The target is a probable zinc-binding domain-containing protein from Aeoliella, possibly just one domain of it.

Target sequence: MGKKRKKPNYMRGNPYISRKKEREALSSYWRYSYLKTDVTDILEADISKQNRSWGARGYYIATLHVCRQCGKDFRFTAQEQKLWFEEYGFFIDAYPGCCLECRREKRKQKAIKHRYDAYQTEEDGKLSIDQCKELADLIMELFGPDLDEKKRNRYNHMMNRISREERE

Starting binder, a 78-residue minibinder: SKFEEVIKFLEKLLKEHPGMSREEKLKYLRKAKKKTKNKILKQLIRHMIRDVRGPGLSIKTLKKMLKSFKKEAAERQQ

Predicted structure:
């Protein structure tokens, strides 16, 4: 049986926190006045875990942002803030510039670029056929479909090696 | 102390720069951020720059900052 949810008085913005604590959270938020808030999403914080020079945050209030990459509106939820500031060790004043979707895509592209860069010090002739397949895929993912001459030449070299091996 | 430098900065800003334009405030704050080695002041200036770029850095907000730093400085020295 799940825990019963306390019914809000006057349909207040956050049913999980007392009215007194909600007022305390909002009144203490003055140093983040440049951020738009979602007052329906407030969590109490564990200030002992925070990475900060000054200004412990007693509460996390969800904030509203515009993604620098895609232009979509997104929320930096109170729960994500709790993870950032209590688990991941981000500095207490950090907030994301991009939505979660764009951040995930950036991490994916960064991982792909890192894997591609590992091939920059290897001679093409020393690559296994599996490595040739991976490198061809990485070149197309990072730079395709309209490759410049250098990228196209290397891609074609990889594909030619793959084709020769598959004929045998 | 590091709080004393912050308090002096806020007091000077409250006194000497009323009516500064948005761009004058940004120039002053960026110069001050670059000059100081005080991490607490750098953090506070970062908030101020964000306020100026957003809703504006009001006298009311500056007074709240000053009060907060004076209170925390007194508590830490106890």
């Amino acid at each position: 049986m799940g825990k019963k949810r306390k019914k809000p008085n006057y349909m207040r913005g956050n049913p999980y926190i007392s009215r007194k604590k909600e007022r305390e959270a909002l009144s203490s938020y003055w140093r983040y006045s440049y951020l738009k808030t979602d007052v329906t999403d407030i969590l109490e914080a564990d200030i002992s875990k925070q990475n900060r020079s000054w200004g412990a945050r007693g509460y996390y209030i969800a904030t509203l942002h515009v993604c620098r990459q895609c232009g979509k509106d997104f929320r930096f939820t109170a729960q994500e803030q709790k993870l950032w500031f209590e688990e991941y060790g981000f500095f207490i004043d950090a907030y994301p510039g991009c939505c979660l979707e764009c951040r995930r895509e950036k991490r994916k592209q960064k991982a792909i670029k890192h894997r591609y860069d590992a091939y920059q010090t290897e001679e093409d002739g020393k690559l296994s056929i599996d490595q040739c397949k991976e490198l061809a895929d990485l070149i197309m993912e990072l730079f395709g479909p309209d490759l410049d001459e250098k990228k196209r030449n290397r891609y074609n070299h990889m594909m030619n090696r793959i084709s020769r091996e598959e004929r045998e | 102390s590091k709080f004393e430098e912050v308090i002096k900065f806020l007091e000077k800003l409250l006194k000497e720069h009323p009516g500064m334009s948005r761009e004058e405030k940004l120039k002053y704050l960026r110069k001050a951020k670059k000059k100081t080695k005080n991490k607490i002041l750098k953090q506070l200036i970062r908030h101020m720059i964000r306020d100026v770029r957003g809703p504006g850095l009001s006298i009311k907000t500056l007074k709240k900052m000053l009060k907060s730093f004076k209170k925390e400085a007194a508590e830490r020295q106890q």

The site lies in the target's loops, around Trp30 to Tyr34, Ser53 and Trp54, and Phe91 to Tyr95. All structures and outcomes here come from computed predictions, not from measurement. Each round makes substitutions in the working design, the best binder so far, and is judged against it.

## Round 1

Binder Lys64, in helix 4, grazes target Trp30. If we introduce Lys64Glu, does predicted binding go down?

Prediction: Yes, it drops, and the binder's placement becomes uncertain. A positive side chain may suit the electron-rich face of tryptophan better than a negative one.

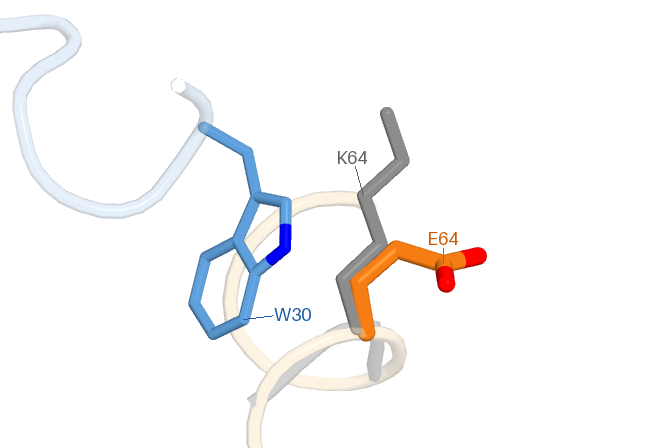
Lys64Glu near target Trp30, overlaid on the earlier pose, with the old side chain gray, the new one orange and target residues blue. Only one of the repeated predictions is pictured each time, with dashes for its possible hydrogen bonds; some don't hold up in repeat predictions, and the text doesn't count them.

## Round 2

Binder Arg46, in helix 3, lightly touches target Phe91. Is the Arg46Phe variant expected to bind more strongly or more weakly than the working design?

Prediction: More strongly, and Arg46Phe is kept. The ring brushes target Tyr34, Asp93 and Tyr95. Binder Arg50 now hydrogen-bonds to Tyr95 instead of Tyr34 and the Asp93 backbone. Phenylalanine may suit these aromatic surroundings, though its own contacts are light.

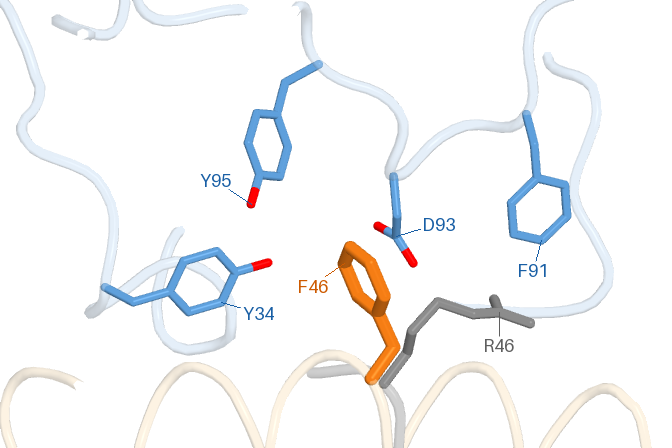
Arg46Phe with target Tyr34, Phe91, Asp93 and Tyr95.

## Round 3

Binder Thr61, in helix 4, just reaches target Trp30. Does Thr61Met favour or disfavour modelled binding?

Prediction: It strongly disfavours binding, leaving no reliable bound arrangement. Threonine's marginal contact does not explain so large a loss.

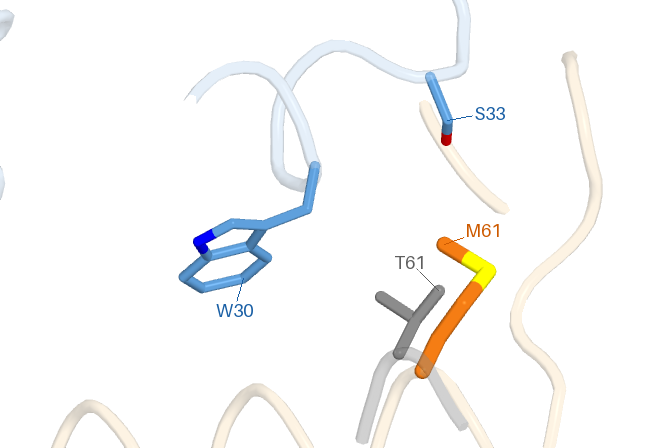
Thr61Met near target Trp30 and Ser33, overlaid on the earlier pose.

## Round 4

Binder Arg50, in helix 3, lies against target Tyr34 and hydrogen-bonds to Tyr95. Evaluate Arg50Lys: is the predicted binder better, worse or equivalent?

Prediction: Much worse, with no dependable placement. Lysine keeps the charge but lacks arginine's flat, multi-donor tip, a difference that may matter in this particular design.

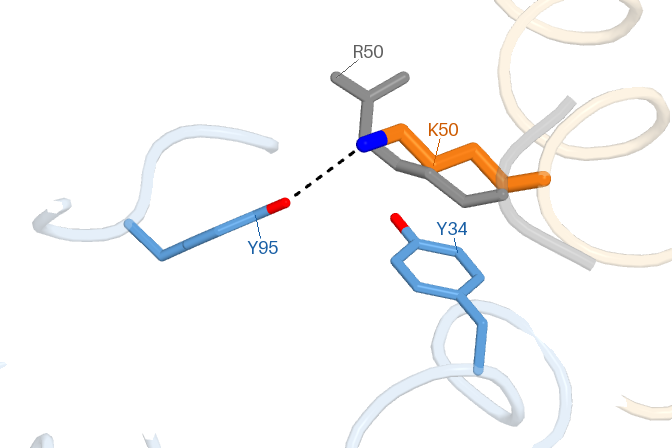
Arg50Lys with target Tyr34 and Tyr95.

## Round 5

Binder His47, in helix 3, nestles among target Arg31, Tyr32, Tyr34 and Asp93, hydrogen-bonding to Tyr34, Asp93 and the Arg31 backbone. Binder Met65, in helix 4, rests on target Trp30. If we introduce His47Trp + Met65Val, does predicted binding fall?

Prediction: Yes, steeply, and the complex is ill-defined. Tryptophan may be too bulky for histidine's polar niche, and valine too short to reach Trp30, but their effects cannot be separated.

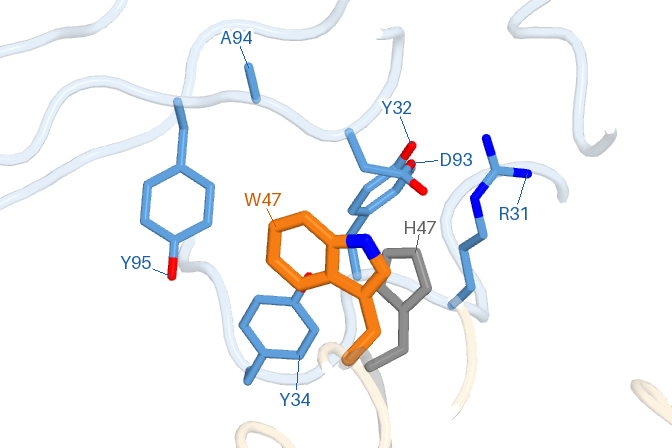
His47Trp near target Arg31, Tyr32, Tyr34 and Asp93, overlaid on the earlier pose.

## Round 6

Binder Gln43, in helix 3, contacts target Trp54, Phe91 and Asp93, hydrogen-bonding to the last. Is the Gln43Thr variant a stronger or weaker binder in the model?

Prediction: Far weaker, without a settled position on the target. Threonine is polar but probably too short to reach Asp93 while covering the two rings.

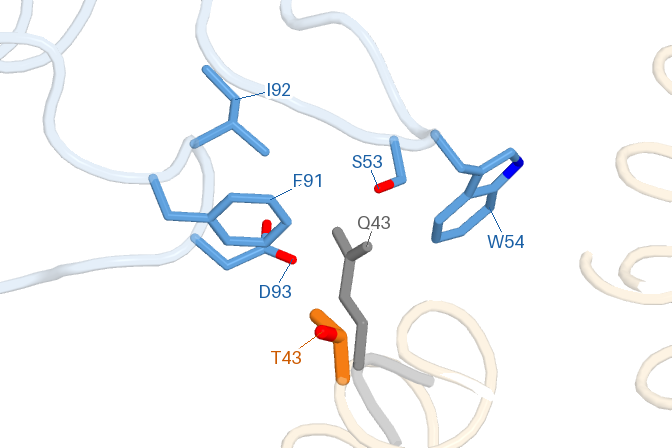
Gln43Thr near target Trp54, Phe91 and Asp93, overlaid on the earlier pose.

## Round 7

Binder Gln43 and Arg50 hydrogen-bond to target Asp93 and Tyr95, respectively. Does Gln43Thr + Arg50Lys favour or disfavour predicted binding?

Prediction: It heavily disfavours binding, and no trustworthy complex emerges. Each substitution is damaging alone in this design, and neither compensates for the other.

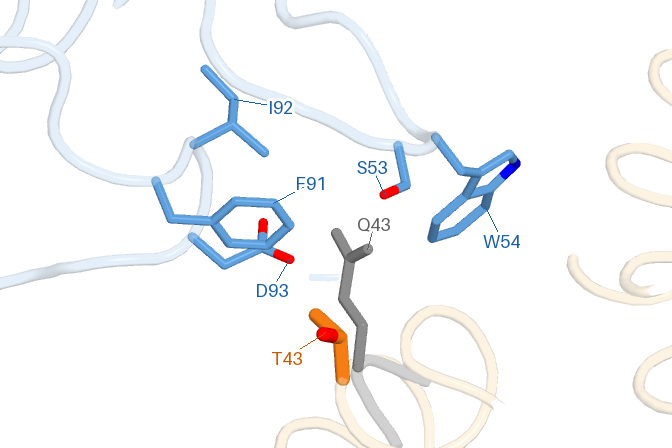
Gln43Thr near target Trp54, Phe91 and Asp93, overlaid on the earlier pose.

## Round 8

Binder Pro55, in the loop between helices 3 and 4, sits against target Tyr34. Evaluate Pro55Ile: better, worse or equivalent in the model?

Prediction: Much worse, and the docking is uncertain. Isoleucine is also nonpolar, so what is missed may be proline's ring, which restrains the backbone and stacks well on tyrosine.

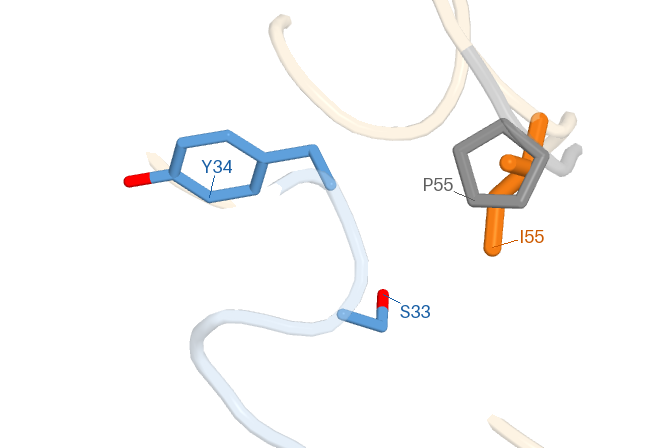
Pro55Ile with target Ser33 and Tyr34.

## Round 9

Binder Ser68, in helix 4, contacts target Trp30. If we introduce Ser68Val, does predicted binding go down?

Prediction: No, it goes up, and Ser68Val joins Arg46Phe in the working design. Valine keeps the Trp30 contact, and its methyl groups probably suit the ring better than a hydroxyl does. Binder Gln43 also gains a hydrogen bond to the target's Trp54 backbone, and binder Phe46 settles against target Asp93.

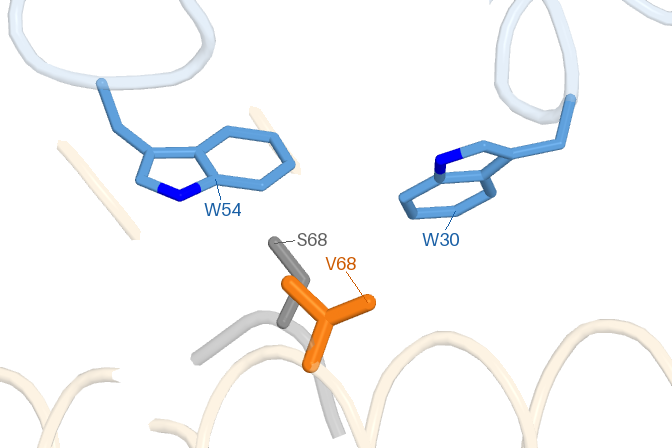
Ser68Val with target Trp30 and Trp54.

## Round 10

Binder Gln43 hydrogen-bonds to target Asp93 and the Trp54 backbone, while binder Pro55 meets target Tyr34. Is Gln43Trp + Pro55Val expected to be stronger or weaker than the working design?

Prediction: Far weaker, with its placement in doubt. Both glutamine's amide and proline's rigidity are gone, and either loss could be responsible.

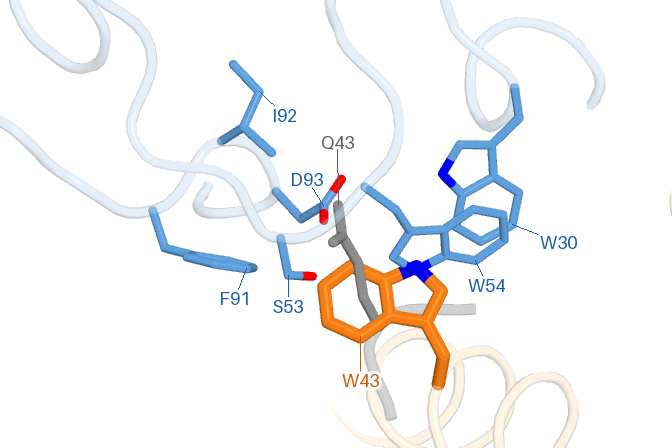
Gln43Trp with target Trp54, Phe91 and Asp93.

## Round 11

Binder Ile40, in helix 3, leans on target Ser53 and Trp54. Does Ile40Leu favour or disfavour computed binding?

Prediction: It sharply disfavours binding, and the model cannot place the binder with confidence. The two residues are isomers, so the fit may depend on isoleucine branching close to the backbone.

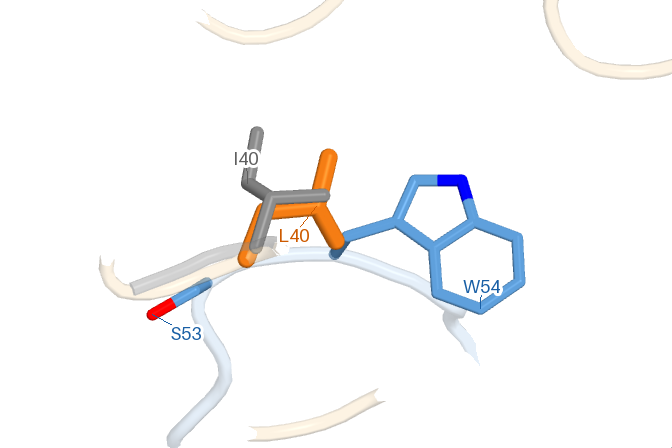
Ile40Leu near target Ser53 and Trp54, overlaid on the earlier pose.

## Round 12

Binder Arg50 now lies against target Tyr34 and Tyr95, hydrogen-bonding to the latter. Evaluate Arg50Lys in the present working design: is the predicted binder better, worse or equivalent?

Prediction: About equivalent, and arginine stays. Lysine preserves both contacts and the hydrogen bond. Only Ser68Val distinguishes this from round 4, suggesting that firmer packing elsewhere makes lysine tolerable.

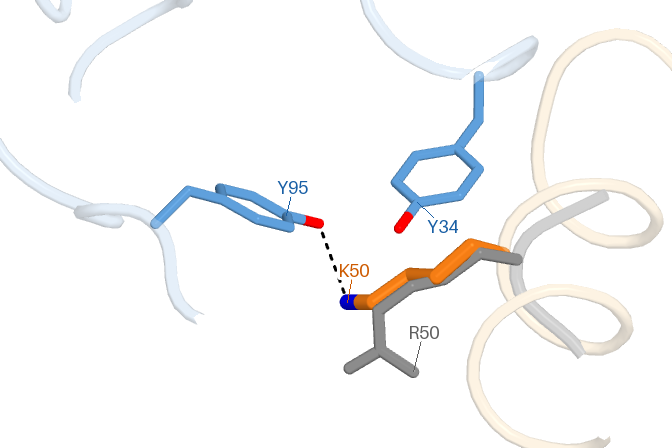
Arg50Lys with target Tyr34 and Tyr95.

## Round 13

Binder Leu44, in helix 3, has no consistent target contact, while binder Glu72, in helix 4, hydrogen-bonds to target Trp54. If we introduce Leu44Val + Glu72Asp, does modelled binding decline?

Prediction: Yes, greatly, and the bound arrangement is unclear. Aspartate may fall short of Trp54, or valine may disturb the binder's own packing.

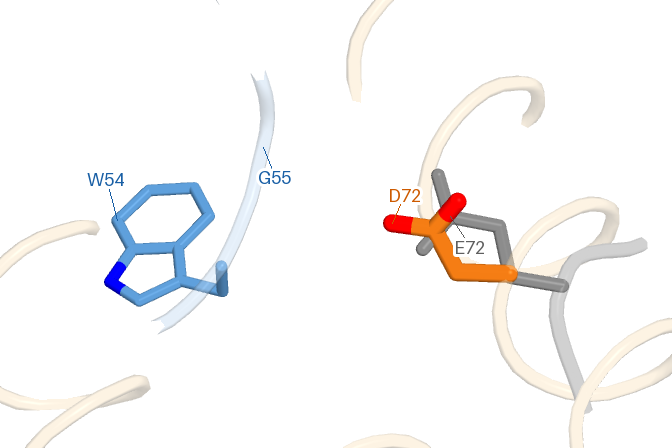
Glu72Asp with target Trp54 and Gly55.

## Round 14

In helix 4, binder Lys64 rests on target Trp30 and binder Phe69 on target Trp54. Is Lys64Asp + Phe69Met a stronger or weaker predicted binder?

Prediction: Much weaker, with no reliable docking. The acid at position 64 is a suspect, given round 1, but Phe69Met may contribute too.

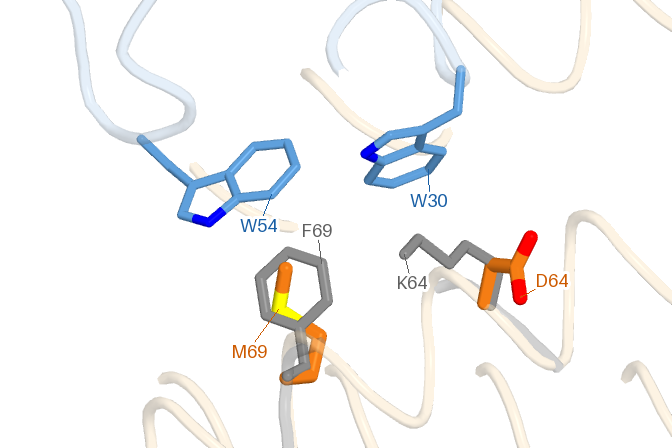
Lys64Asp and Phe69Met near target Trp30 and Trp54, overlaid on the earlier pose.

## Round 15

Binder Gln43 touches target Trp54 and Phe91 and hydrogen-bonds to Asp93 and the Trp54 backbone. Does Gln43Phe favour or disfavour predicted binding?

Prediction: It strongly disfavours binding, leaving the complex unresolved. Despite the aromatic neighbours, a ring unable to hydrogen-bond to Asp93 seems a poor substitute.

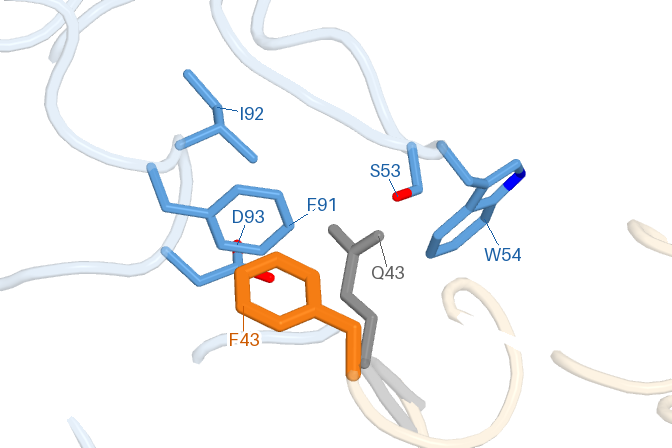
Gln43Phe near target Trp54, Phe91 and Asp93, overlaid on the earlier pose.

## Round 16

Binder Gln43 still bridges target Trp54 and Asp93. Evaluate Gln43Met: better, worse or equivalent in the model?

Prediction: Far worse, again with uncertain placement. Methionine roughly matches glutamine's size, which points to the amide's hydrogen bonding as the missing feature.

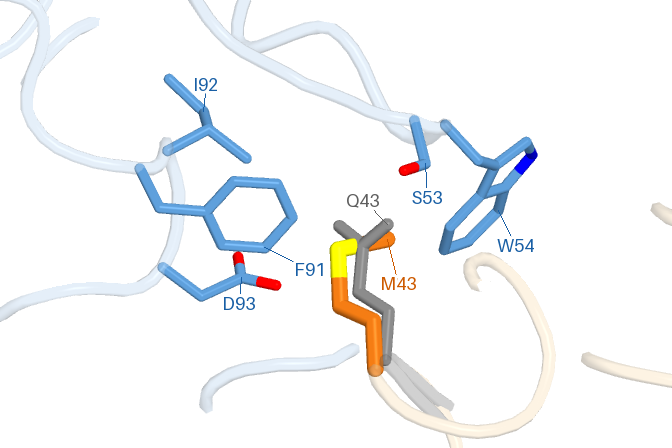
Gln43Met near target Trp54, Phe91 and Asp93, overlaid on the earlier pose.

## Round 17

Binder Lys39, in helix 3, skims target Ser53, and binder Pro55 sits on target Tyr34. If we introduce Lys39Ala + Pro55Arg, does predicted binding go down?

Prediction: Yes, a long way, and no convincing complex forms. Losing proline is the likelier cause, given round 8, although Lys39Ala is not tested alone.

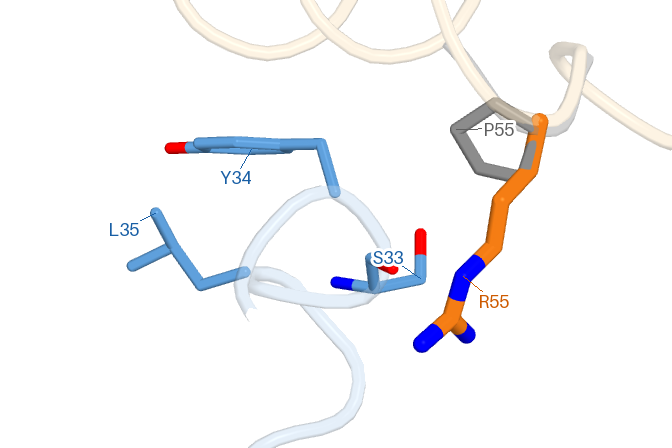
Pro55Arg near target Ser33, Tyr34 and Leu35, overlaid on the earlier pose.

## Round 18

Binder Thr61 now lacks a regular target contact, and binder Phe69 lies against target Trp54. Is Thr61Met + Phe69Ile expected to be stronger or weaker than the working design?

Prediction: Stronger, and both are kept. Met61 reaches target Trp30, Ile69 maintains the Trp54 contact, and binder Leu44 now meets Trp54 too, although binder Gln43 loses its bond to that residue's backbone. Fuller nonpolar coverage of the tryptophans may explain the gain, but neither substitution can be credited alone. Met61, so costly in round 3, apparently depends on its setting, which now includes Val68 and Ile69.

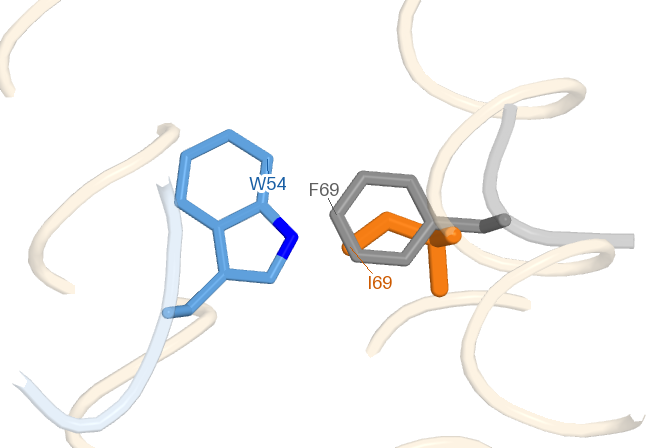
Phe69Ile with target Trp54.

## What the target wants

The best design carries Arg46Phe + Thr61Met + Ser68Val + Phe69Ile. It is predicted to bind far better than the starting binder, with a confidently modelled interface.

Final sequence: SKFEEVIKFLEKLLKEHPGMSREEKLKYLRKAKKKTKNKILKQLIFHMIRDVRGPGLSIKMLKKMLKVIKKEAAERQQ

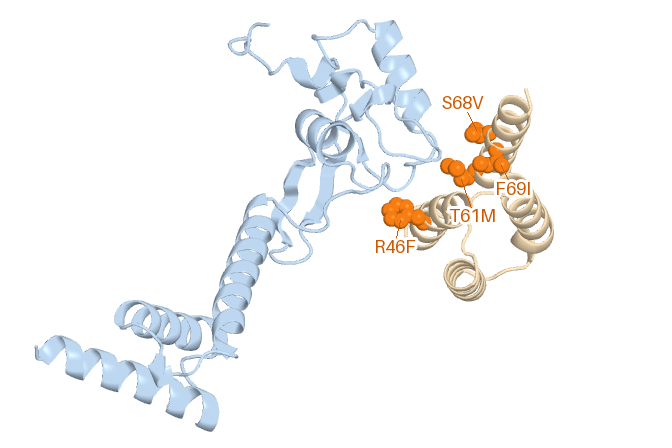
The final complex, with the target pale blue, the binder pale orange and side chains that differ from the start shown as orange spheres.

The predictions favour nonpolar packing around the target's two tryptophans. Binder Met61, Met65, Val68 and Lys64 cover Trp30, while binder Ile40, Leu44 and Ile69 cover Trp54. Binder Phe46 adds a ring against target Phe91, Asp93 and Tyr95.

They also favour keeping the polar contacts of helix 3. Binder Gln43 and His47 both hydrogen-bond to target Asp93, and His47 also bonds to target Tyr34 and the Arg31 backbone. Binder Asp51 bonds to target Ser33, though it is never varied. Position 50 suits a long, positive hydrogen-bond donor beside target Tyr95, with arginine safer than lysine. The binder's loop does best with Pro55 against target Tyr34.

The predictions argue against replacing binder Gln43 or Pro55, putting an acid at position 64, or exchanging Ile40 for leucine. Enlarging His47 and shortening Glu72 also look risky, though each is tested only in a pair. At positions 50 and 61, a substitution's predicted effect depends on the rest of the binder and needs checking in each new design.